User: The target is pyrroloquinoline quinone biosynthesis protein PqqD, from unclassified Candidatus Rokubacteria.

Target sequence: MTRNGLPERVELASQVTVRLGPERGFLFHQRTGRIYSLSGTAALATARMAEGCSVDQVVDAVLDAFDADGGAVREGLQTLIDDLVREGLATVHG

Starting minibinder: MSPEDEAKYRELERQVEELVAALERLAERFPEIAKEFQDLIDNLEDALEASKSGDFGELEDDIKDIELIINWYEKQ

Computed backbone of the complex, before any changes:
Amino acid sequence: MTRNGLPERVELASQVTVRLGPERGFLFHQRTGRIYSLSGTAALATARMAEGCSVDQVVDAVLDAFDADGGAVREGLQTLIDDLVREGLATVHG
Amino acid sequence: MSPEDEAKYRELERQVEELVAALERLAERFPEIAKEFQDLIDNLEDALEASKSGDFGELEDDIKDIELIINWYEKQ
Repeated sequence: MTRNGLPERVELASQVTVRLGPERGFLFHQRTGRIYSLSGTAALATARMAEGCSVDQVVDAVLDAFDADGGAVREGLQTLIDDLVREGLATVHG
Repeated sequence: MSPEDEAKYRELERQVEELVAALERLAERFPEIAKEFQDLIDNLEDALEASKSGDFGELEDDIKDIELIINWYEKQ
């Protein structure tokens, strides 16, 4: 378990495609057809999860790319992870 | 950009234009998810602009994945 109660790792469901663009991204569930619009920060975070990064590595990547406040990043990431799990798009580990 | 890169950019630009037209038609068919289709259009246009650097990989991947989405909805 990382600081602030975030999981150590997030695994995306296998039928989920995530695309990171320069300004935004999207997530597509191939079975349901649902499309999820992602902000630039959420898209970066989700793409790094798909690559196998730990949550700590995801936080570092977002801080490096967006010059953002660490507390705000961790709060936003918690919300993103909760949303992904609730939608059946991801599972958490650790 | 080299002449080969310029030619590839224009070909990908043409493909993006076709996908945008398809997404606009889908937005009319499925108005409750029209915002999501518009967000895909915005993503394609951002990726096309970014590819002016001569790096086409991300744009090509976006085209492929958005084509799959378009195909999924066209079967509905």

Reply: All structures and binding outcomes here are computed predictions, not measurements.

User: What do Asp42→Asn, Asp46→Glu and Asp61→Asn do to the binder?

Reply: The variant ranks about level with the start, which remains the reference. Asn42 on helix 2 gives up a salt bridge to target Arg24, and Asn61 on helix 3 now only grazes target Arg19. The longer Glu46 keeps its bridge to Arg24 and reaches target Pro22 and Glu23.

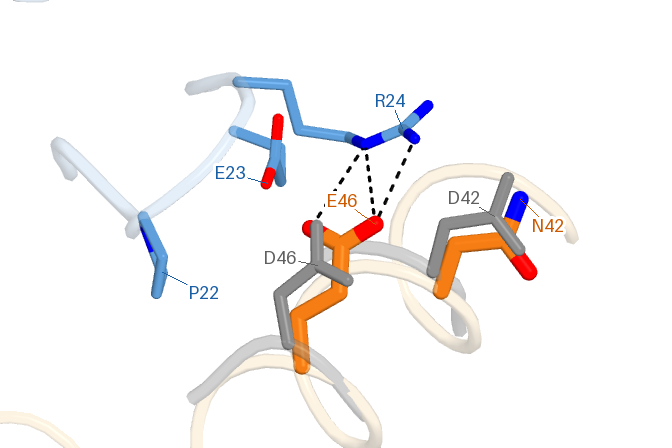
Asp46→Glu and Asp42→Asn near target Pro22, Glu23 and Arg24, with old side chains gray, new ones orange and the target blue. The close-ups each come from a single predicted structure, whose polar contacts are dashed; the text counts only contacts that most of the models share.

User: What about Leu40→Tyr with Tyr73→Thr?

Reply: This ranks far lower, and the binder cannot be placed reliably. In the reference, Leu40 rests on target Phe26 and Ile35, while Tyr73 covers Ile35 and hydrogen-bonds to the target's Gly33 backbone. Crowding at 40 or lost reach at 73 could be responsible.

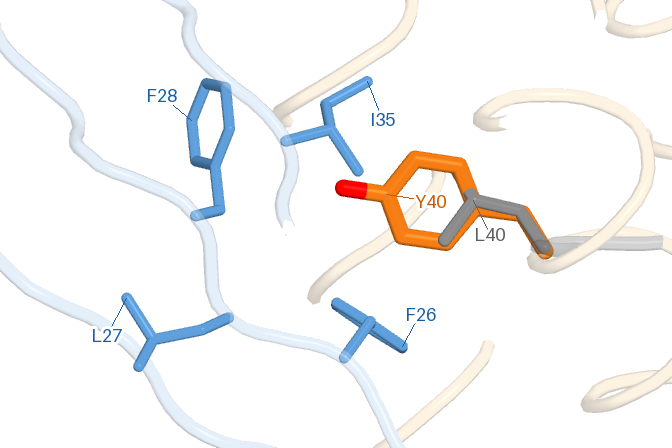
Leu40→Tyr, overlaid on the reference complex, near target Phe26, Phe28 and Ile35.

User: And Asp46→Val with Tyr73→Asp?

Reply: The pair is expected to hurt badly, leaving no dependable binding arrangement. Valine cannot replace Asp46's salt bridge to target Arg24, and Asp73 would put a charge where a ring lay against target Ile35.

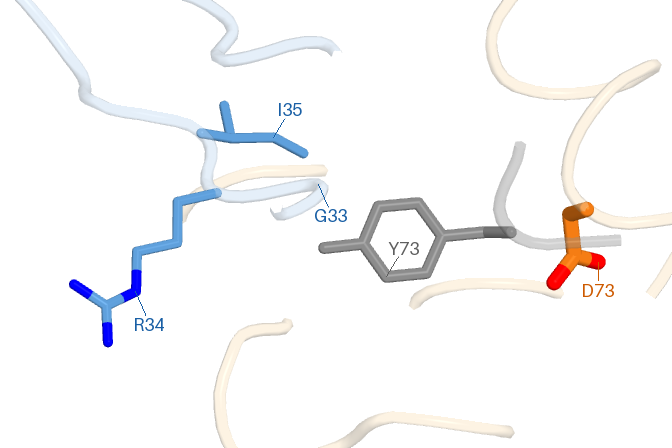
Tyr73→Asp, overlaid on the reference complex, near target Gly33, Arg34 and Ile35.

User: How do Glu36→Tyr, Asn43→Leu and Glu58→Gln fare?

Reply: They rank far lower. Originally, Glu36 touches target Ile35, Asn43 meets target Arg24 and Phe26, and Glu58 pairs with target Arg19. The new complex is too uncertain to show which change matters.

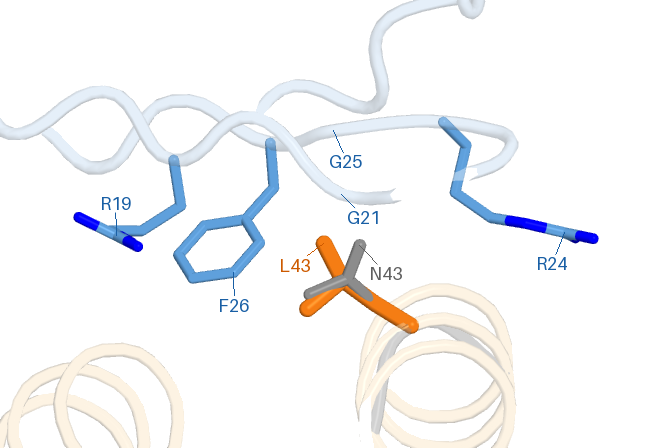
Asn43→Leu, overlaid on the reference complex, near target Arg24, Gly25 and Phe26.

User: What happens with Glu58→Pro and Asp62→Ile?

Reply: This variant ranks far higher and becomes the reference. Both helix 3 positions surrender salt bridges to target Arg19: Pro58 makes no lasting contact, while Ile62 lies against the arginine. Binder Asp65 keeps its own bridge and shifts its packing from target Thr17 and Arg19 to Phe26. Arginine's hydrocarbon stem may suit a nonpolar neighbor better than a crowd of acids, though neither mutation is tested alone.

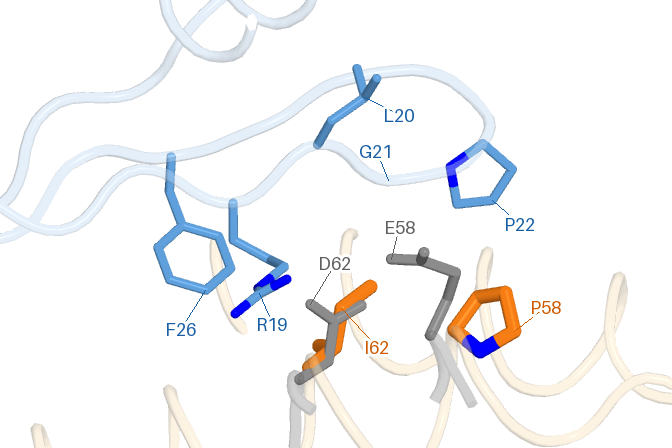
Asp62→Ile and Glu58→Pro near target Arg19, Pro22 and Phe26.

User: What about Ala47→Leu, Asp65→Glu and Ile66→Val?

Reply: Together they rank far lower. Leu47 reaches target Gly21 and Pro22, where alanine only brushed the proline, and Glu65 keeps the bridge to target Arg19 while hydrogen-bonding to Thr17. However, the shorter Val66 loses target Phe26, as does binder Asn43, and binder Leu40 leaves target Ile35. Lost hydrophobic packing may outweigh the gains.

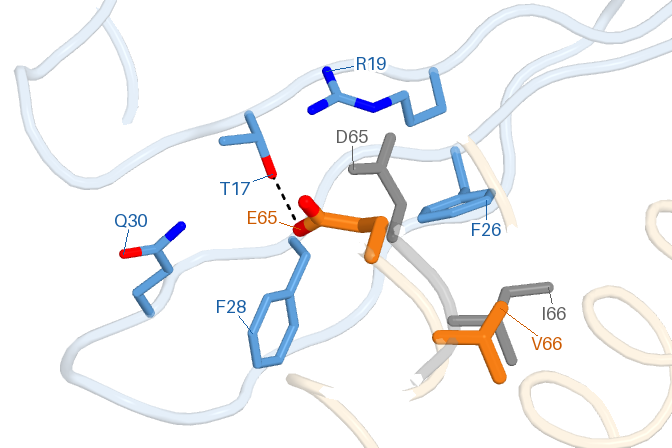
Asp65→Glu and Ile66→Val near target Thr17, Arg19 and Phe26.

User: And Phe37→Tyr, Asp65→Glu and Tyr73→Phe?

Reply: These are expected to hurt greatly, and no trustworthy complex emerges. Phe73 lacks the hydroxyl for bonding to the target's Gly33 backbone, Tyr37 adds one near target Ile35, and Glu65 lengthens a partner of target Arg19. Any of these could contribute.

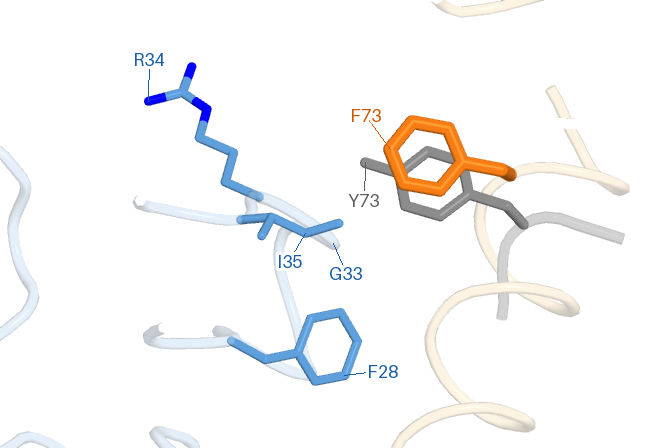
Tyr73→Phe near target Phe28, Gly33 and Ile35.

User: How about Asn43→Leu, Asp46→Glu and Lys75→Arg?

Reply: The variant ranks higher, so all three join the reference. Leu43 keeps asparagine's contacts with target Arg24 and Phe26 and adds Gly25, plausibly giving the aromatic ring a more suitable, nonpolar neighbor. Glu46 still bridges to Arg24, while binder Ala47 takes over its contact with target Pro22. Like the lysine, Arg75 makes no steady contact. Leu43 also appeared in a much lower-ranked variant, so its companions evidently matter.

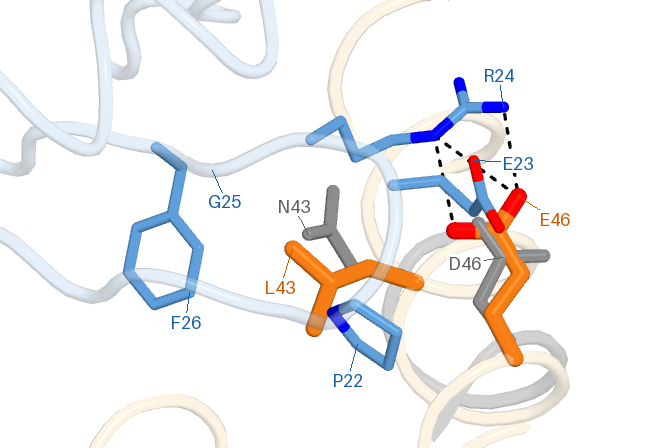
Asn43→Leu and Asp46→Glu near target Pro22 through Phe26.

User: What do Leu43→His and Asp61→Lys do?

Reply: They rank lower. His43 keeps leucine's neighbors and hydrogen-bonds to the target's Gly25 backbone, but Lys61 replaces a salt bridge with a positive charge close to target Arg19. Binder Ala47 and Tyr73 also lose target Pro22 and Ile35, respectively. Repulsion or the more polar residue at 43 may be the cost.

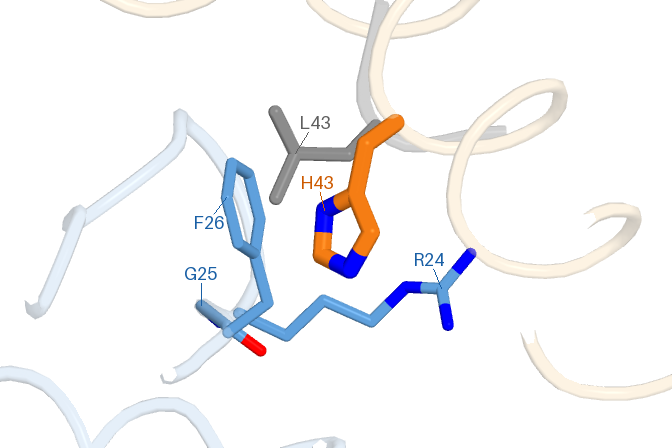
Leu43→His near target Arg24, Gly25 and Phe26.

User: And Leu40→Thr, Glu46→Leu and Ile62→Pro?

Reply: This set ranks far lower, with the binder's placement unresolved. Threonine offers target Phe26 and Ile35 less nonpolar surface, leucine cannot form the bridge to target Arg24, and proline may distort helix 3 where Ile62 met target Arg19.

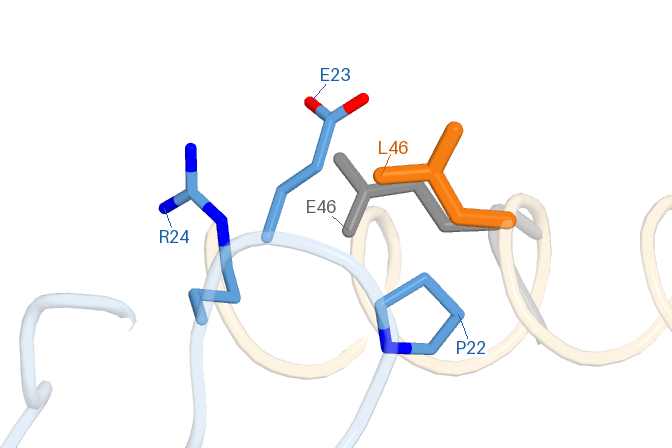
Glu46→Leu near target Pro22, Glu23 and Arg24.

User: What about Glu46→Arg with Ile69→Phe?

Reply: The pair is expected to hurt severely and yields no reliable complex. Arg46 would face target Arg24 with a like charge, and phenylalanine may be too bulky for Ile69's place among target Phe26, Phe28 and Ile35.

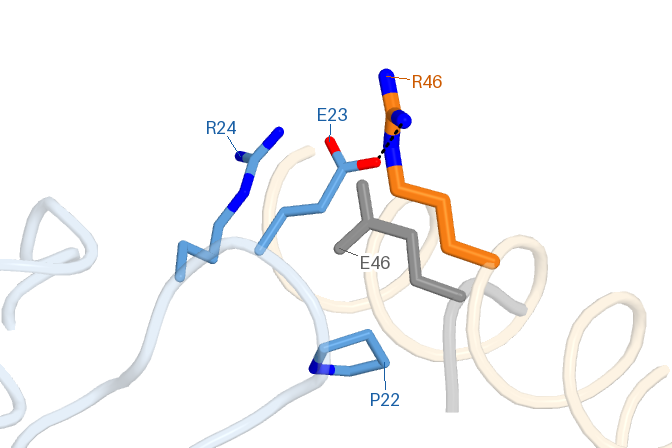
Glu46→Arg near target Pro22, Glu23 and Arg24.

User: How do Ile66→Gly and Trp72→Tyr fare?

Reply: They rank far lower. Gly66 has no side chain to offer target Phe26 and may loosen helix 3. Tyr72 preserves tryptophan's packing against target Phe28, Thr32 and Gly33, while the backbone hydrogen bond moves from target Gln30 to Thr32. Binder Ala47 and Ala50 lose target Pro22. Glycine seems the likelier cause.

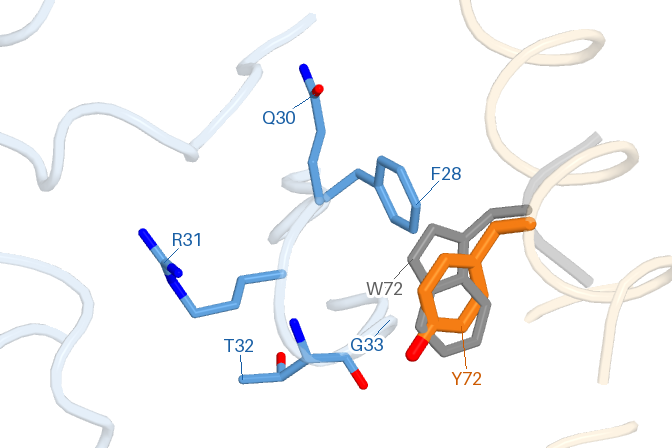
Trp72→Tyr near target Phe28, Gln30, Thr32 and Gly33.

User: And Asp39→Ser with Asp65→Gln?

Reply: The ranking is far lower. Ser39 on helix 2 loses the hydrogen bond to target Ser37. Neutral Gln65 bonds to target Thr17 but forfeits the salt bridge to Arg19, which also loses contact with binder Ile62. Either missing acid could matter.

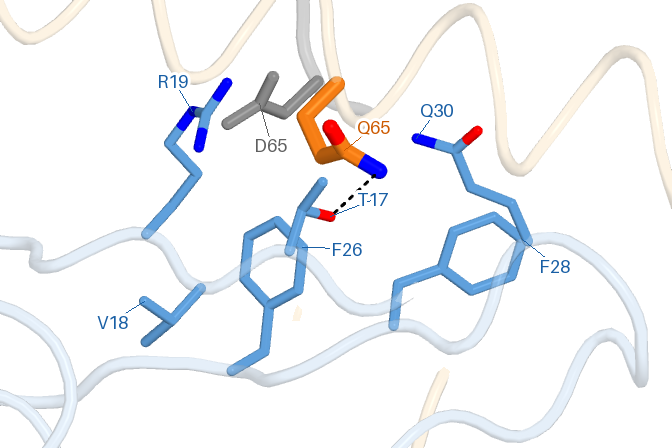
Asp65→Gln near target Thr17, Arg19 and Phe26.

User: What happens with Glu36→Gln and Asp61→Lys?

Reply: The ranking is essentially unchanged, and the reference stays. Gln36 leans on target Ile35 as glutamate did. Lys61 loses the salt bridge but still touches target Arg19. That bridge seems dispensable, which casts more suspicion on His43 in the earlier Lys61 variant.

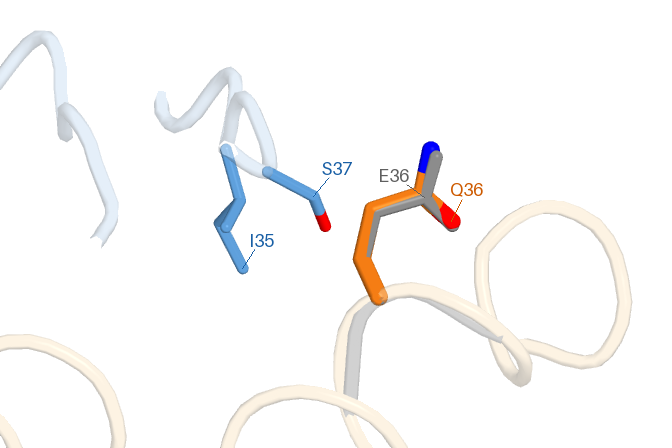
Glu36→Gln near target Ile35 and Ser37.

User: What about Leu43→Met and Trp72→Phe?

Reply: They are expected neither to help nor to hurt, and are not kept. Met43 retains leucine's contacts and adds target Arg19. Phe72 loses the hydrogen bond to target Gln30 but still covers Phe28, Thr32 and Gly33, suggesting that the ring matters more. Binder Leu40 and Tyr73 slip off target Ile35 without evident net cost.

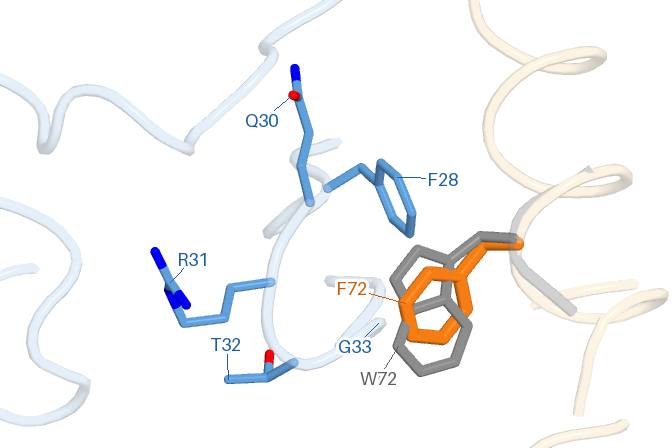
Trp72→Phe near target Phe28, Gln30, Thr32 and Gly33.

User: And Asp39→Glu with Ile69→Thr?

Reply: This variant ranks far lower. Glu39 trades the hydrogen bond to target Ser37 for a salt bridge to target Arg24. The smaller, polar Thr69 keeps target Phe28 and Ile35 but loses Phe26, probably leaving this hydrophobic patch less well covered.

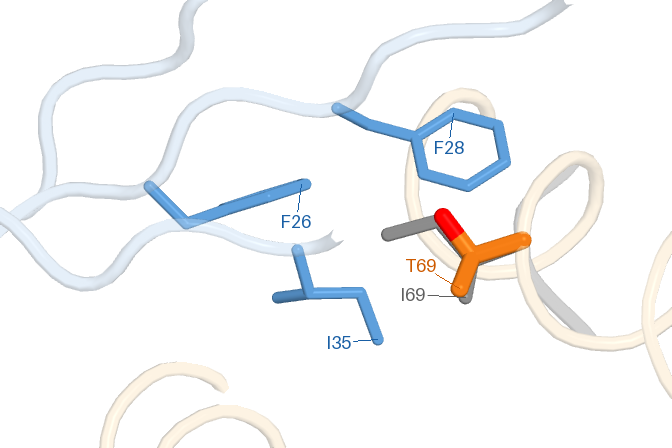
Ile69→Thr near target Phe26, Phe28 and Ile35.

User: What do Ala47→Pro and Asp65→Ser do?

Reply: They are expected to hurt a great deal. Pro47 loses target Pro22 and may bend helix 2, since binder Glu46 and Ala50 also leave that loop. Ser65 retains only target Phe26, so the bridges from 46 and 65 to target Arg24 and Arg19 both vanish.

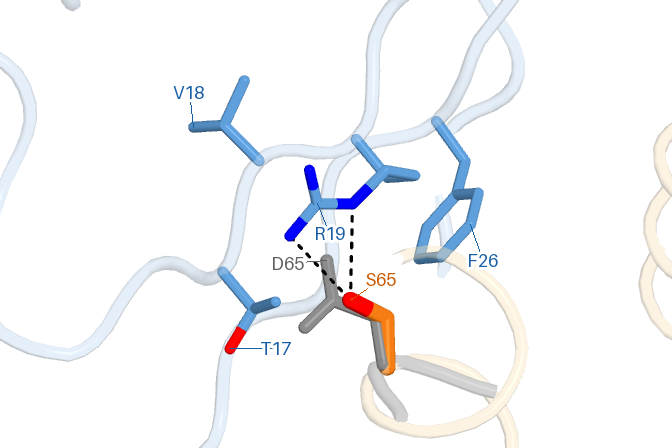
Asp65→Ser near target Thr17, Arg19 and Phe26.

User: How about Asp42→Phe, Asp65→Tyr and Ile69→Val?

Reply: They rank far lower. Phe42 rests on target Arg24, which aspartate only skimmed, and Tyr65 spreads across target Thr17, Arg19, Phe26 and Phe28 but cannot form the salt bridge. Val69 loses target Phe26 and Ile35. The added aromatic surface apparently fails to compensate.

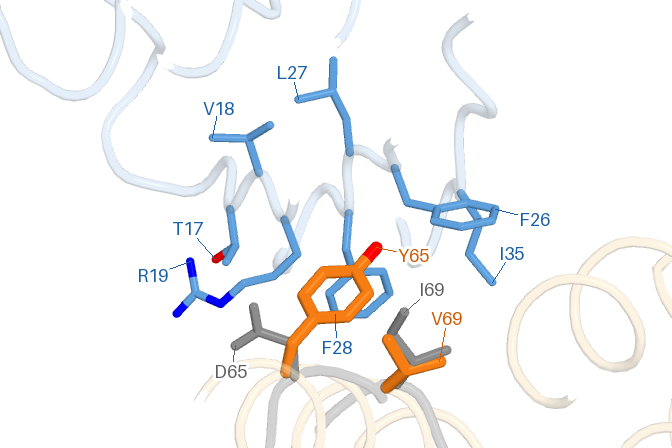
Asp65→Tyr and Ile69→Val near target Arg19, Phe26, Phe28 and Ile35.

User: Which design is best overall?

Reply: The one carrying Asn43→Leu, Asp46→Glu, Glu58→Pro, Asp62→Ile and Lys75→Arg. It ranks far higher than the start and has a confidently predicted interface.

Final sequence: MSPEDEAKYRELERQVEELVAALERLAERFPEIAKEFQDLIDLLEEALEASKSGDFGPLEDIIKDIELIINWYERQ

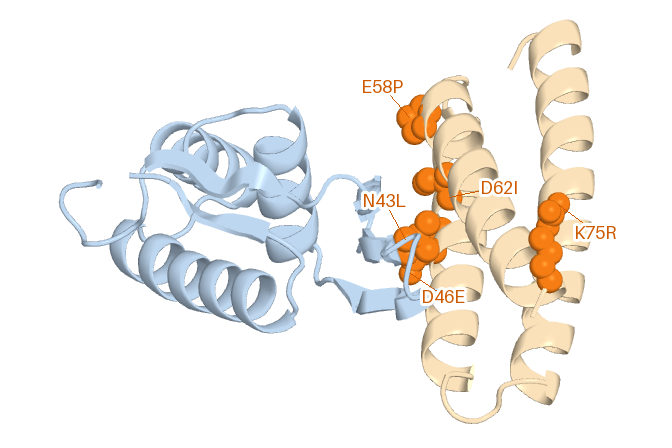
The final complex, with the target pale blue, the binder pale orange and mutated side chains as orange spheres.

User: What does this target want from a binder?

Reply: The predictions favor nonpolar cover over the target's strand residues Phe26, Phe28 and Ile35, supplied by binder Phe37, Leu40, Ile66 and Ile69, with leucine or methionine at 43. An aromatic ring at 72 extends that cover, and Tyr73 bonds to the target's Gly33 backbone.

Around this patch, they favor binder Asp65 and Ile62 against target Arg19, an acid at 46 for target Arg24, and Asp39 for target Ser37. Binder acids at 36, 42, 58 and 61 appear dispensable.

They disfavor shrinking 66 or 69, enlarging 40 or 69, putting threonine at 40, replacing Asp39, Asp65 or Tyr73, removing the acid at 46, and placing proline at 47 or 62. Because every variant combines mutations, each of these single-position preferences is an inference.